# Mutating a minibinder against TrkA

The target was TrkA, a protein of the Trk potassium uptake system, from a bacterium of the Terrabacteria group. The sequence used may represent only one domain.

Target sequence: MKVLVVGCGKFGVRVSEYLCRKNHDVVVIDNNPEAFHALGEEFTGKTVCGVGFDKDVLQQAGIVTSDVVISCASSDSLNAVVANIAKNIYHVPTVIARIYDPTRAKMFESMGIYTVSITRLGVDNVLEYLEENKVWRVLRKFANDDVQVIKVRVPLSLEGTPIKDLKEEGKMNVIAIERQGHSIFPLDDTICEYNDMIYFVIRKDYLNQAREKLQL

The starting minibinder, 93 residues long: SRESEERIFRILDRAEEKLEAMPPTQEVKDVLDLARAQRGVFRSWDIDLDGVAKELGSSFAEVERMAEEAKTPEEAFQVLAKLWNAFIRYGKQ

Structure prediction before any mutation:
């Protein structure tokens, strides 16, 4: 892939070096020529010195033919603006703006930009870790939140229950079982065990009945 | 033209002035930072701002009025968004 990285700070250096190790064509833009000294010997790409939203700089860096633009300069607003230009003017297929402050992400997303917040990712990881042992966890919602993927830890009261008894046609189905670090694609006669982690797909209007069926 | 450029930058000036007069909440700081980045883009792209003015069209006077009347960071953001969308539409041509 041809990847344009805007910003040669710590994040930009790490991403650029990784992409070079994966044999991608990398171009790095920074307005401070001294920033390029952080790029190690693994960096086999090209550098362009200039302001990241400058038209001539972006064209010199090859944005017109780029498959990916990653904007990771120190300014959240600069990153959002560069990403918007890349997406909407140059039609780059994949555009990512790094945003430090997650409260700014909502504002920039209203401009049609995909954002990645390091702070939000870190907070989400902490919250996921704290929630790991909960009996009932919503992993994903889709179809206007009408369908939810839910991870459930099997209580002792369900030990020995066949998977077929945990289903409801058109409302609730089983995707997989995680048991002692292994995945199982269950059959109807598969028996669940205490502390199994069962992945369900459940309609929103059945969630209360699903909790009752699972004795939660 | 010089007139279109002066009007567009005057909108930015007014939006920034309004934001600077607001209580310095984080939202106000974020919108002010965005305004300054947009100003940088408009200066650096060497674009005939008559084209941006044409994309605003009949909304140009409305955007000027919105900048004059803005009292919240959301209202100032709407001014910036309208200018930015006109710039993007012009740049797609």
């Amino acid at each position: 892939m041809k990847v344009l990285v805007v910003g040669c700070g710590k994040f930009g250096v790490r991403v650029s070096e990784y992409l070079c190790r994966k044999n991608h064509d990398v171009v790095v833009i920074d307005n401070n020529p001294e920033a390029f000294h952080a790029l190690g010997e693994e960096f086999t790409g090209k550098t362009v010195c200039g302001v990241g939203f400058d038209k001539d700089v972006l064209q010199q860096a090859g944005i017109v033919t780029s498959d990916v633009v990653i904007s990771c300069a120190s300014s959240d607003s600069l990153n959002a603006v560069v990403a918007n230009i890349a997406k909407n003017i140059y039609h780059v297929p994949t555009v990512i703006a790094r945003i430090y402050d997650p409260t700014r992400a909502k504002m920039f997303e209203s401009m049609g930009i995909y954002t990645v917040s390091i702070t939000r990712l870190g907070v989400d990881n902490v919250l996921e870790y704290l929630e790991e042992n909960k009996v009932w966890r919503v992993l994903r919602k889709f179809a206007n939140d009408d369908v939810q993927v839910i991870k459930v830890r099997v209580p002792l009261s369900l030990e020995g229950t066949p998977i077929k008894d945990l289903k409801e046609e058109g409302k609730m189905n089983v995707i997989a079982i995680e048991r002692q670090g292994h995945s199982i694609f269950p059959l109807d006669d598969t028996i669940c065990e205490y502390n199994d982690m069962i992945y369900f797909v459940i309609r929103k209007d059945y969630l209360n009945q699903a909790r009752e069926k699972l004795q939660l | 033209s010089r007139e279109s450029e002066e009007r567009i930058f005057r909108i930015l000036d007014r939006a920034e002035e309004k934001l600077e007069a607001m209580p310095p909440t984080q939202e106000v700081k974020d919108v002010l930072d965005l305004a300054r980045a947009q100003r940088g883009v408009f200066r650096s792209w060497d674009i005939d701002l008559d084209g941006v003015a044409k994309e605003l069209g009949s909304s140009f006077a409305e955007v000027e009025r919105m900048a004059e009347e803005a009292k919240t960071p959301e209202e100032a953001f709407q001014v910036l968004a309208k200018l930015w969308n006109a710039f993007i539409r012009y740049g797609k041509q």

The site on the target was mostly helical, with contributions from loops. It combined hydrophobic side chains, including Phe53, Leu78, Val81, Ile85, Ile89, Met107 and Met111, with polar and charged ones such as Asp54, Lys55, Ser77, Asn84 and Arg104. The binder faced it with helices 2 and 4.

Every structure here was computed, and every statement about binding was inferred from those models without measurement. Each mutant was compared with the parent sequence, meaning the best design up to that point, and all mutations were in the binder.

## Leucine in place of Asp33

The Leu33 mutant came out behind in the prediction. Both aspartate and leucine at this helix 2 position only grazed target Ser75 and Ser77. The contacts did not explain the loss, although a nonpolar side chain may be a poor neighbor for serine hydroxyls.

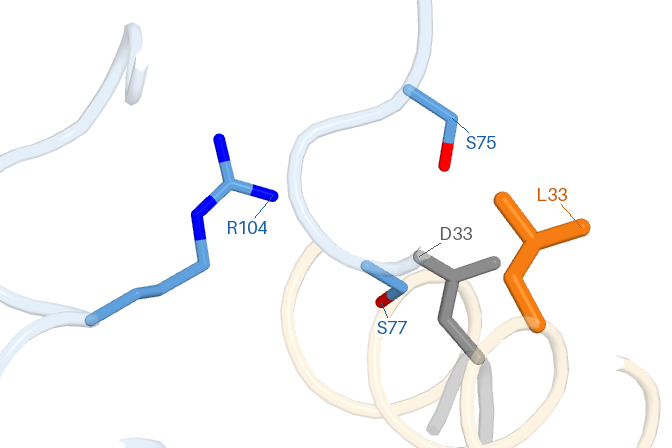
Leucine (orange) in place of binder Asp33 (gray), with target Ser75, Ser77 and Arg104 in blue. Throughout, dashed lines are the polar contacts of just the one model drawn; the text counts only contacts that most of the models share.

## Aspartate in place of Trp45

Asp45 was predicted to diminish binding sharply. On helix 2, the tryptophan had hydrogen-bonded to the backbone of target Phe53 and lain against target Lys55, Ile85, Ile89 and Tyr90. The mutant could not be placed reliably on the target, plausibly because a small carboxylate cannot cover the same nonpolar surface.

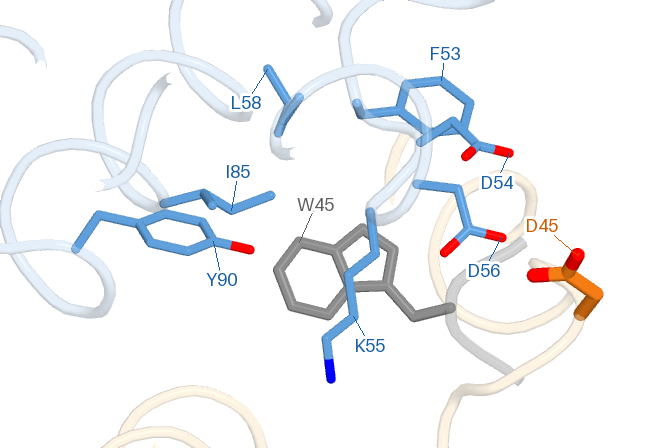
Aspartate in place of binder Trp45, overlaid on the parent's pose near target Phe53, Lys55, Ile85 and Tyr90.

## Serine in place of Asp30 and leucine in place of Gly91

Together, Ser30 and Leu91 left predicted binding about the same. On helix 2, serine still touched target Arg104 but traded the salt bridge to it for a backbone hydrogen bond with target Ser77. On helix 4, leucine rested against target Ile89, which glycine had scarcely reached, and binder Val31 also met target Met107. Gains and losses may have cancelled.

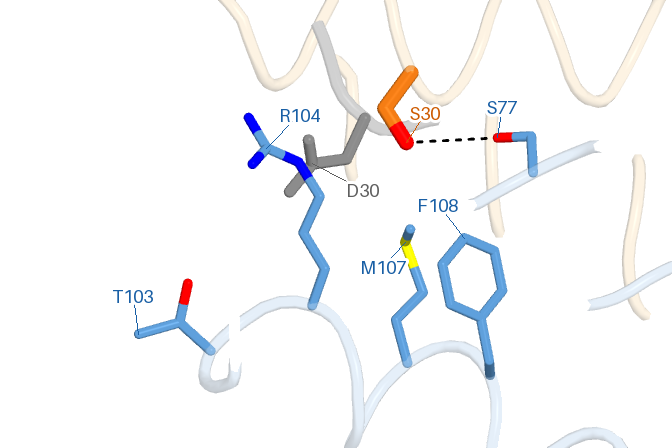
Serine in place of binder Asp30, with target Ser77, Arg104 and Met107.

## Glutamate in place of Asp33 and lysine in place of Trp45

The mutant carrying Glu33 and Lys45 fell far behind in the prediction. No dependable bound arrangement emerged. Asp33 had only brushed the target, so losing the well-packed tryptophan was the likelier cause, though the pairing did not separate the two.

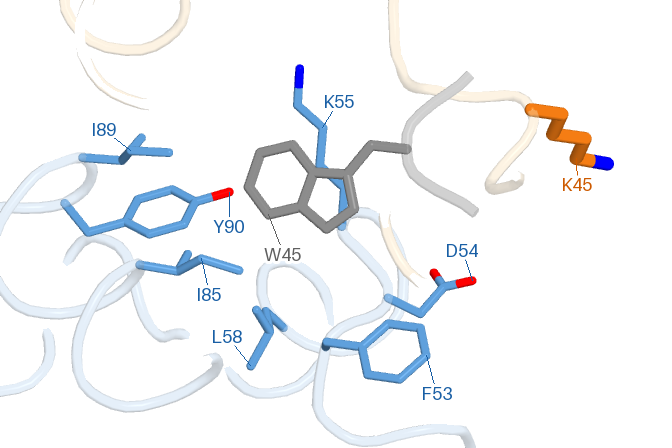
Lysine in place of binder Trp45, overlaid on the parent's pose near target Phe53, Lys55, Ile85 and Ile89.

## Isoleucine in place of Leu34 and glutamine in place of Phe87

Combining Ile34 with Gln87 was expected to hurt binding badly. Leu34 on helix 2 had lightly touched target Ser77, Val81, Phe108 and Met111, while Phe87 on helix 4 had leaned on target Ile89. The mutant's placement was uncertain. Either a beta-branched residue in the helix or a polar amide replacing the ring could have been responsible.

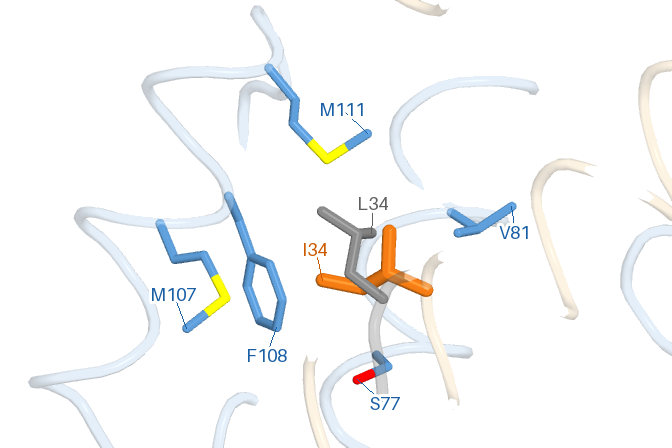
Isoleucine in place of binder Leu34, with target Ser77, Val81, Phe108 and Met111.

## Arginine in place of Trp45

With Arg45, predicted binding was greatly diminished, and no trustworthy complex was obtained. Arginine is large and can donate hydrogen bonds, so those properties alone seemed insufficient. The patch around target Ile85, Ile89 and Tyr90 probably suited tryptophan's broad, uncharged ring.

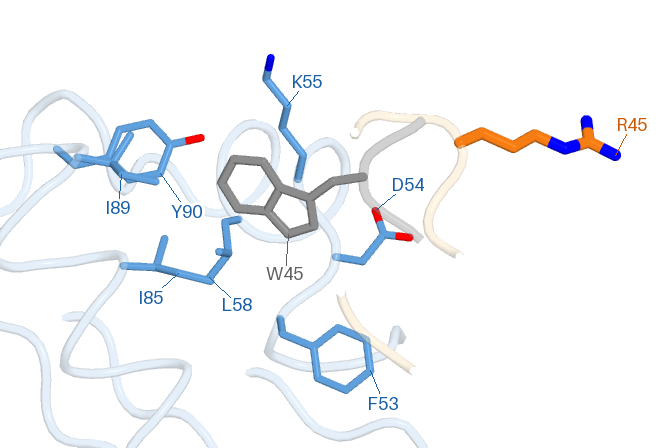
Arginine in place of binder Trp45, overlaid on the parent's pose near target Phe53, Ile85, Ile89 and Tyr90.

## Tyrosine in place of Val41 and leucine in place of Trp45

Tyr41 with Leu45 came out far behind in the prediction, without a reliable docking position. Val41 on helix 2 had sat against target Phe53, where tyrosine may have been too bulky. Leucine kept position 45 hydrophobic but lacked the indole ring and its hydrogen-bond donor. Either mutation could have contributed.

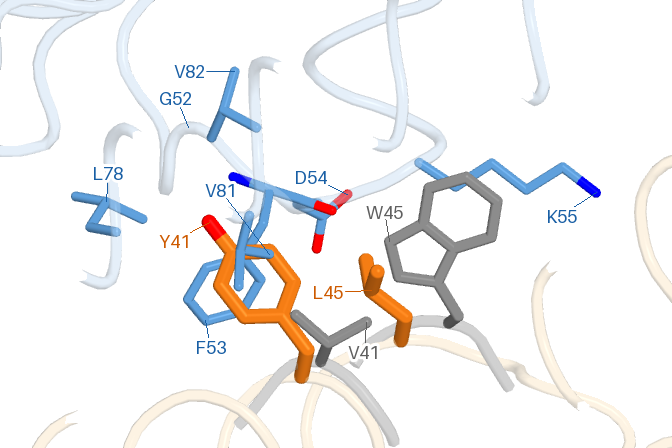
Tyrosine in place of binder Val41 and leucine in place of Trp45, overlaid on the parent's pose near target Phe53, Lys55 and Leu78.

## Glutamate in place of Asp30 and histidine in place of Ala37

In the prediction, Glu30 with His37 finished level with the parent sequence. Glutamate preserved the salt bridge to target Arg104. Ala37 on helix 2 had hardly reached target Val81, whereas histidine met target Phe53 and Leu78 and hydrogen-bonded to target Ser77. These added contacts brought no evident net benefit.

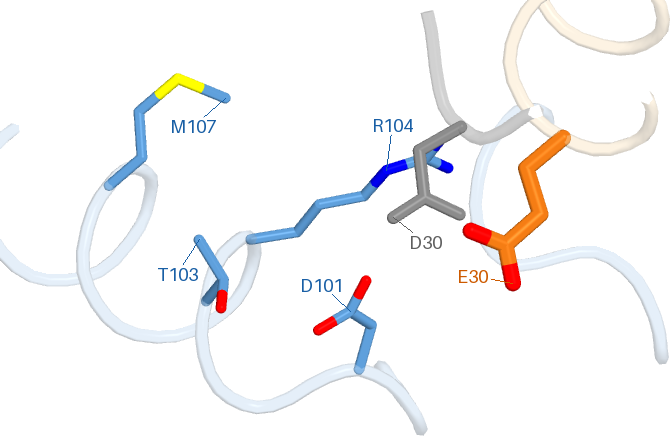
Glutamate in place of binder Asp30, with target Asp101, Arg104 and Met107.

## Tyrosine in place of Ala37 and leucine in place of Ser44

Tyr37 and Leu44 together were expected neither to help nor to hurt. Tyrosine spread across target Phe53, Ser75, Ser77 and Leu78. Further along helix 2, leucine pressed on target Phe53 and Asp54, which serine had only skimmed, and binder Val31 gained contact with target Met107. The wider interface did not explain the unchanged outcome, and the starting design remained the parent sequence.

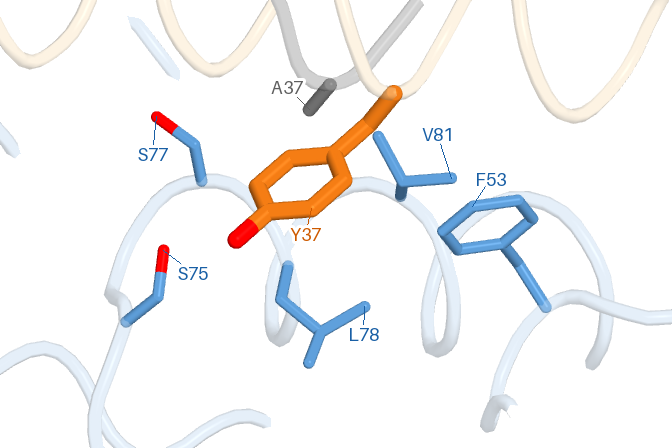
Tyrosine in place of binder Ala37, with target Phe53, Ser75, Ser77 and Leu78.

## Valine in place of Ala37

Val37 was predicted to boost binding greatly, and this mutant became the parent sequence. Where alanine had just grazed target Val81, valine nestled among target Phe53, Ser77, Leu78 and Val81. A compact, branched side chain apparently filled this largely hydrophobic hollow. Histidine and tyrosine, each tested alongside another mutation, had not settled against target Val81.

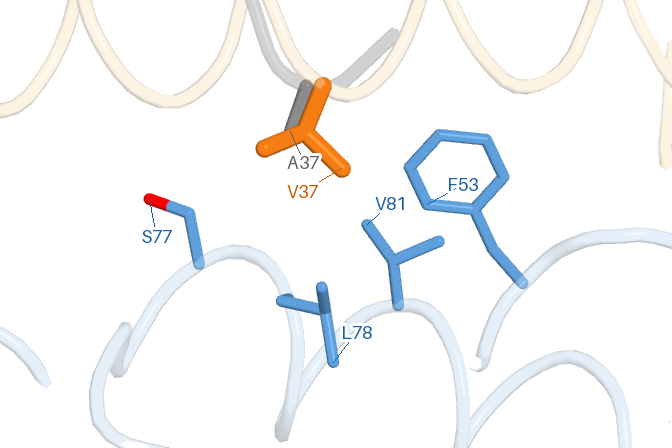
Valine in place of binder Ala37, with target Phe53, Ser77, Leu78 and Val81.

## Arginine in place of Ser44

Arg44 made little difference to predicted binding. In the new parent sequence, serine lay against target Asp54. Arginine formed a salt bridge with that residue and reached target Val51 and Phe53, while binder Asp30 gained a backbone hydrogen bond with target Arg104. The cost of desolvating and ordering a long, charged side chain may have offset these gains.

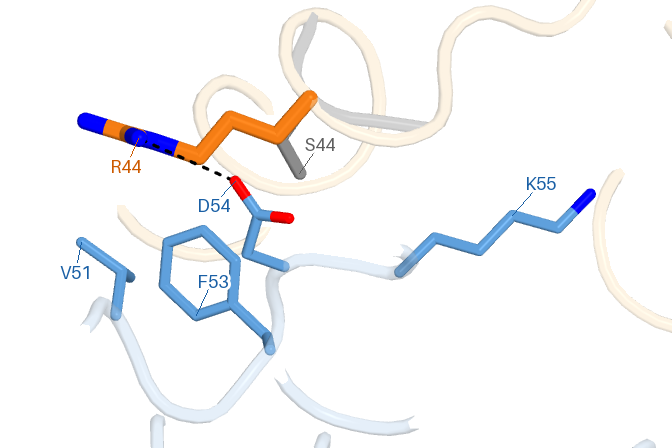
Arginine in place of binder Ser44, with target Val51, Phe53 and Asp54.

## Arginine in place of Ser44 and glycine in place of Asp46

Pairing Arg44 with Gly46 also gave a predicted tie. Arginine again bridged to target Asp54, and position 46 on helix 2 had no lasting target contact before or after. Neither mutation was kept.

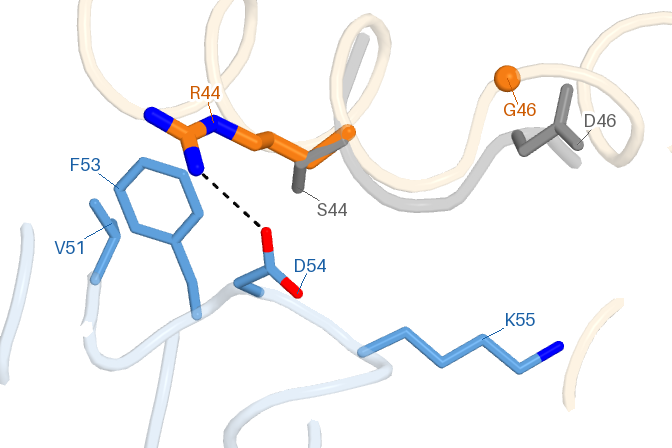
Arginine in place of binder Ser44 and glycine in place of Asp46, with target Val51, Phe53 and Asp54.

## Phenylalanine in place of Trp84

The Phe84 mutant came out about even in the prediction and was not adopted. On helix 4, the smaller ring still met target Val81, Asn84 and Met111, but lost tryptophan's hydrogen bond to target Asn84 and its contact with target Ile85. Binder Phe87 and Ile88 now touched that isoleucine, perhaps compensating.

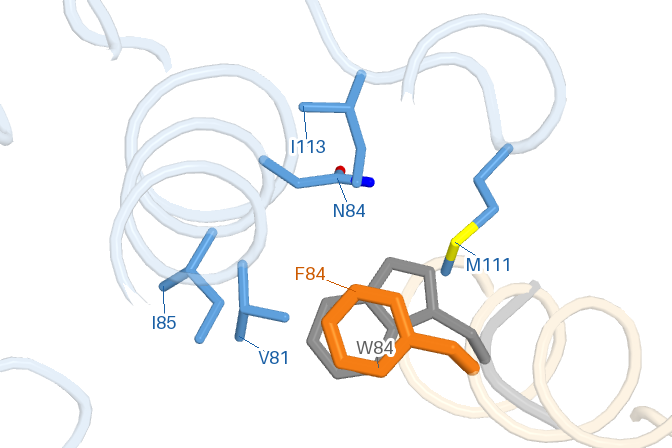
Phenylalanine in place of binder Trp84, with target Val81, Asn84, Ile85 and Met111.

## Phenylalanine in place of Asp33 and glutamate in place of Phe77

Phe33 with Glu77 was predicted to diminish binding severely, leaving no convincing bound model. In this parent sequence, Asp33 hydrogen-bonded to target Ser75 and Ser77, and Phe77 on helix 4 covered target Met107 and Met111. The mutations put a nonpolar ring at a polar patch and a charge at a hydrophobic one, and either mismatch might have sufficed.

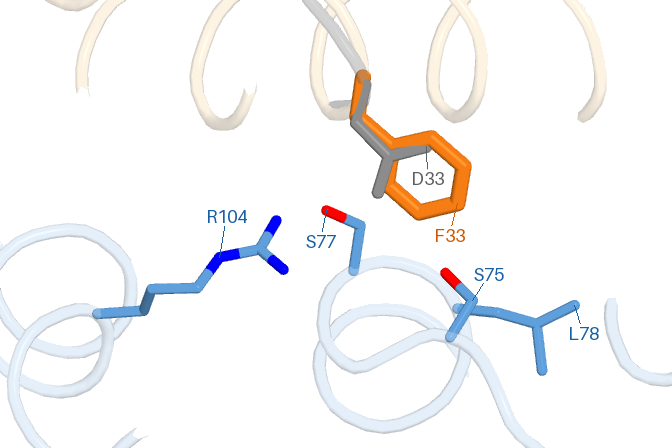
Phenylalanine in place of binder Asp33, overlaid on the parent's pose near target Ser75, Ser77 and Arg104.

## Tryptophan in place of Asp48 and glutamine in place of Lys92

The mutant with Trp48 and Gln92 came out ahead in the prediction, and both mutations were carried forward. Asp48 on helix 2 had made no persistent contact, but tryptophan reached target Ile89. On helix 4, glutamine only brushed target Asn88, against which lysine had rested.

Elsewhere, binder Leu34 met target Met107, binder Ser44 hydrogen-bonded to the backbone of target Lys55, and binder Asp33 lost its hydrogen bond to target Ser75. Covering more of target Ile89 was a plausible source of the gain, but neither mutation was tested alone.

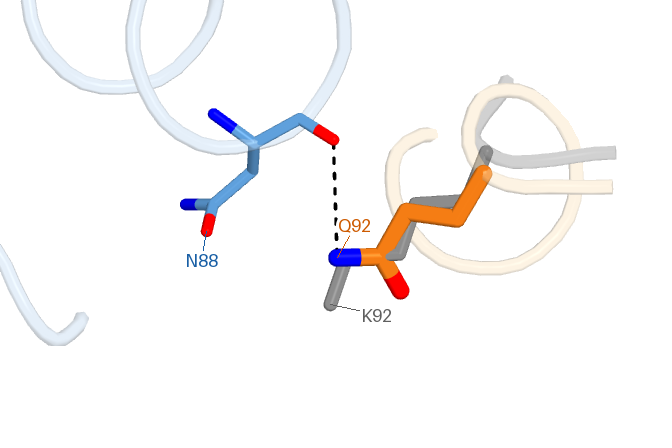
Glutamine in place of binder Lys92, with target Asn88.

## Arginine in place of Phe87 and leucine in place of Gln92

Arg87 and Leu92 together were expected to hurt binding greatly. Arginine retained little of phenylalanine's contact with target Ile89, and leucine lost glutamine's faint touch on target Asn88. Binder Trp84 also came away from target Ile85. New contacts from binder Asp33 to target Ser75 and from binder Leu34 to target Ser77 apparently could not make up for the lost hydrophobic packing.

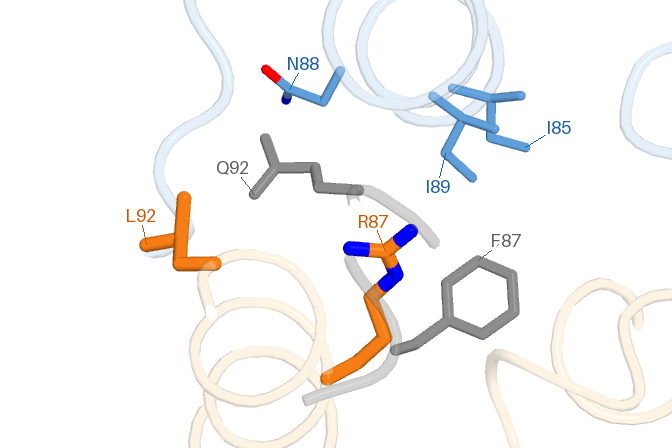
Arginine in place of binder Phe87 and leucine in place of Gln92, with target Ile85, Asn88 and Ile89.

## Phenylalanine in place of Leu12 and leucine in place of Val37

The prediction put Phe12 with Leu37 behind the parent sequence. Position 12 on helix 1 made no stable target contact in either form. Leu37 touched the same target residues as valine, while binder Asp33 lost a salt bridge to target Arg104. Leucine may have fitted the hollow less well, or phenylalanine may have disturbed the binder's fold.

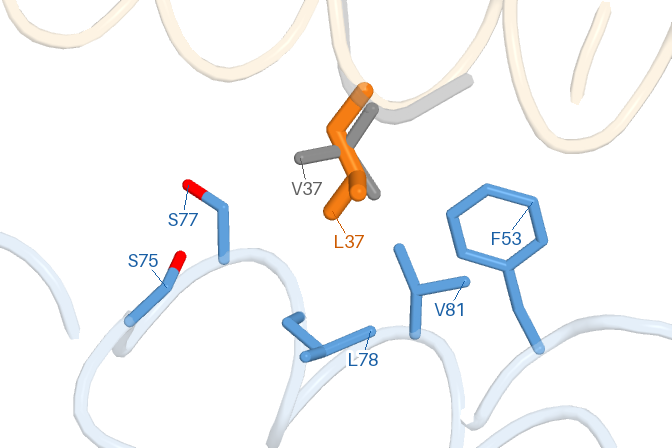
Leucine in place of binder Val37, with target Phe53, Ser77, Leu78 and Val81.

## Aspartate in place of Ile47 and valine in place of Phe77

Asp47 with Val77 was predicted to boost binding, and both were kept. Ile47 on helix 2 had only skimmed target Lys55, whereas aspartate formed a salt bridge with it. Valine preserved phenylalanine's contacts with target Met107 and Met111.

Binder Asp30 and Val31 also reached target Met107, perhaps because the smaller valine left room. Binder Asp33 exchanged its salt bridge to target Arg104 for a hydrogen bond to target Ser75, and binder Trp84 lost packing against target Asn84 while keeping its hydrogen bond. The benefit could not be assigned to either mutation alone.

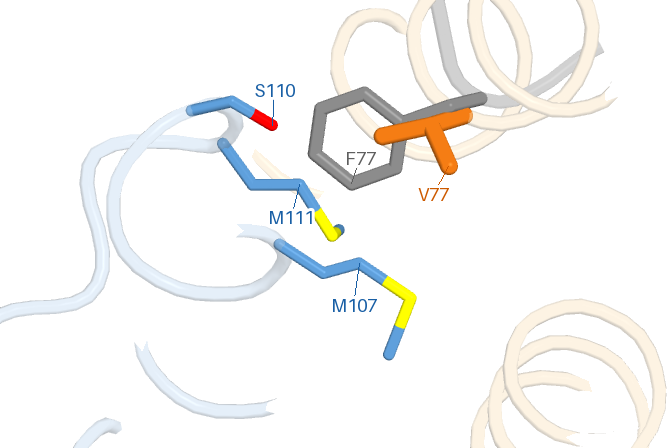
Valine in place of binder Phe77, with target Met107, Ser110 and Met111.

## The final design

The best design came out far ahead of the start in the prediction, with a confidently modelled interface. It carried valine in place of Ala37, aspartate in place of Ile47, tryptophan in place of Asp48, valine in place of Phe77 and glutamine in place of Lys92.

Final sequence: SRESEERIFRILDRAEEKLEAMPPTQEVKDVLDLARVQRGVFRSWDDWLDGVAKELGSSFAEVERMAEEAKTPEEAVQVLAKLWNAFIRYGQQ

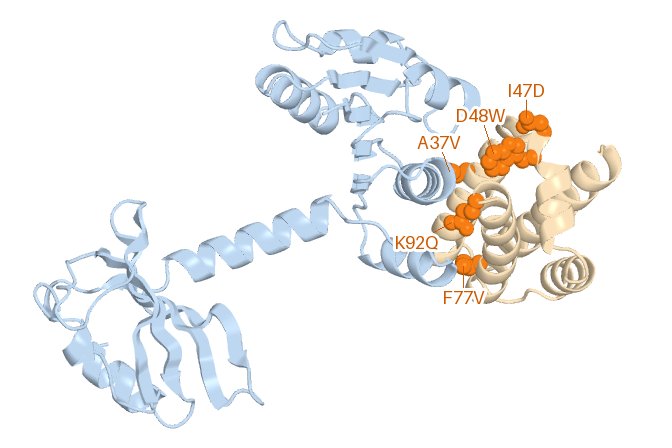
The whole final complex, with the target in pale blue, the binder in pale orange and side chains that differ from the start as orange spheres.

## What this target wanted from a binder

The predictions favored a hydrophobic interface built on binder helices 2 and 4. Single mutations gave the clearest evidence for two residues: Trp45, which combined broad packing with a hydrogen bond to the backbone of target Phe53, and the compact Val37, which sat among target Phe53, Leu78 and Val81. Binder position 84 accepted either tryptophan or phenylalanine. Paired mutations suggested, less firmly, a nonpolar residue at binder position 77 against the target's methionines, and aromatic rings at binder positions 48 and 87 against target Ile89.

Around this core, the favored design matched polar partners: binder Asp33 with target Ser75 and Ser77, binder Asp47 with target Lys55, and binder Asp30 with target Arg104, although that last salt bridge appeared replaceable.

The predictions argued against charge at binder position 45 and leucine at 33. Mutants with glutamate at 77, or with a polar or charged residue at 87, also fared poorly. Larger side chains at 44 and rings at 37 added contacts without a predicted gain, suggesting that fit mattered more than reach.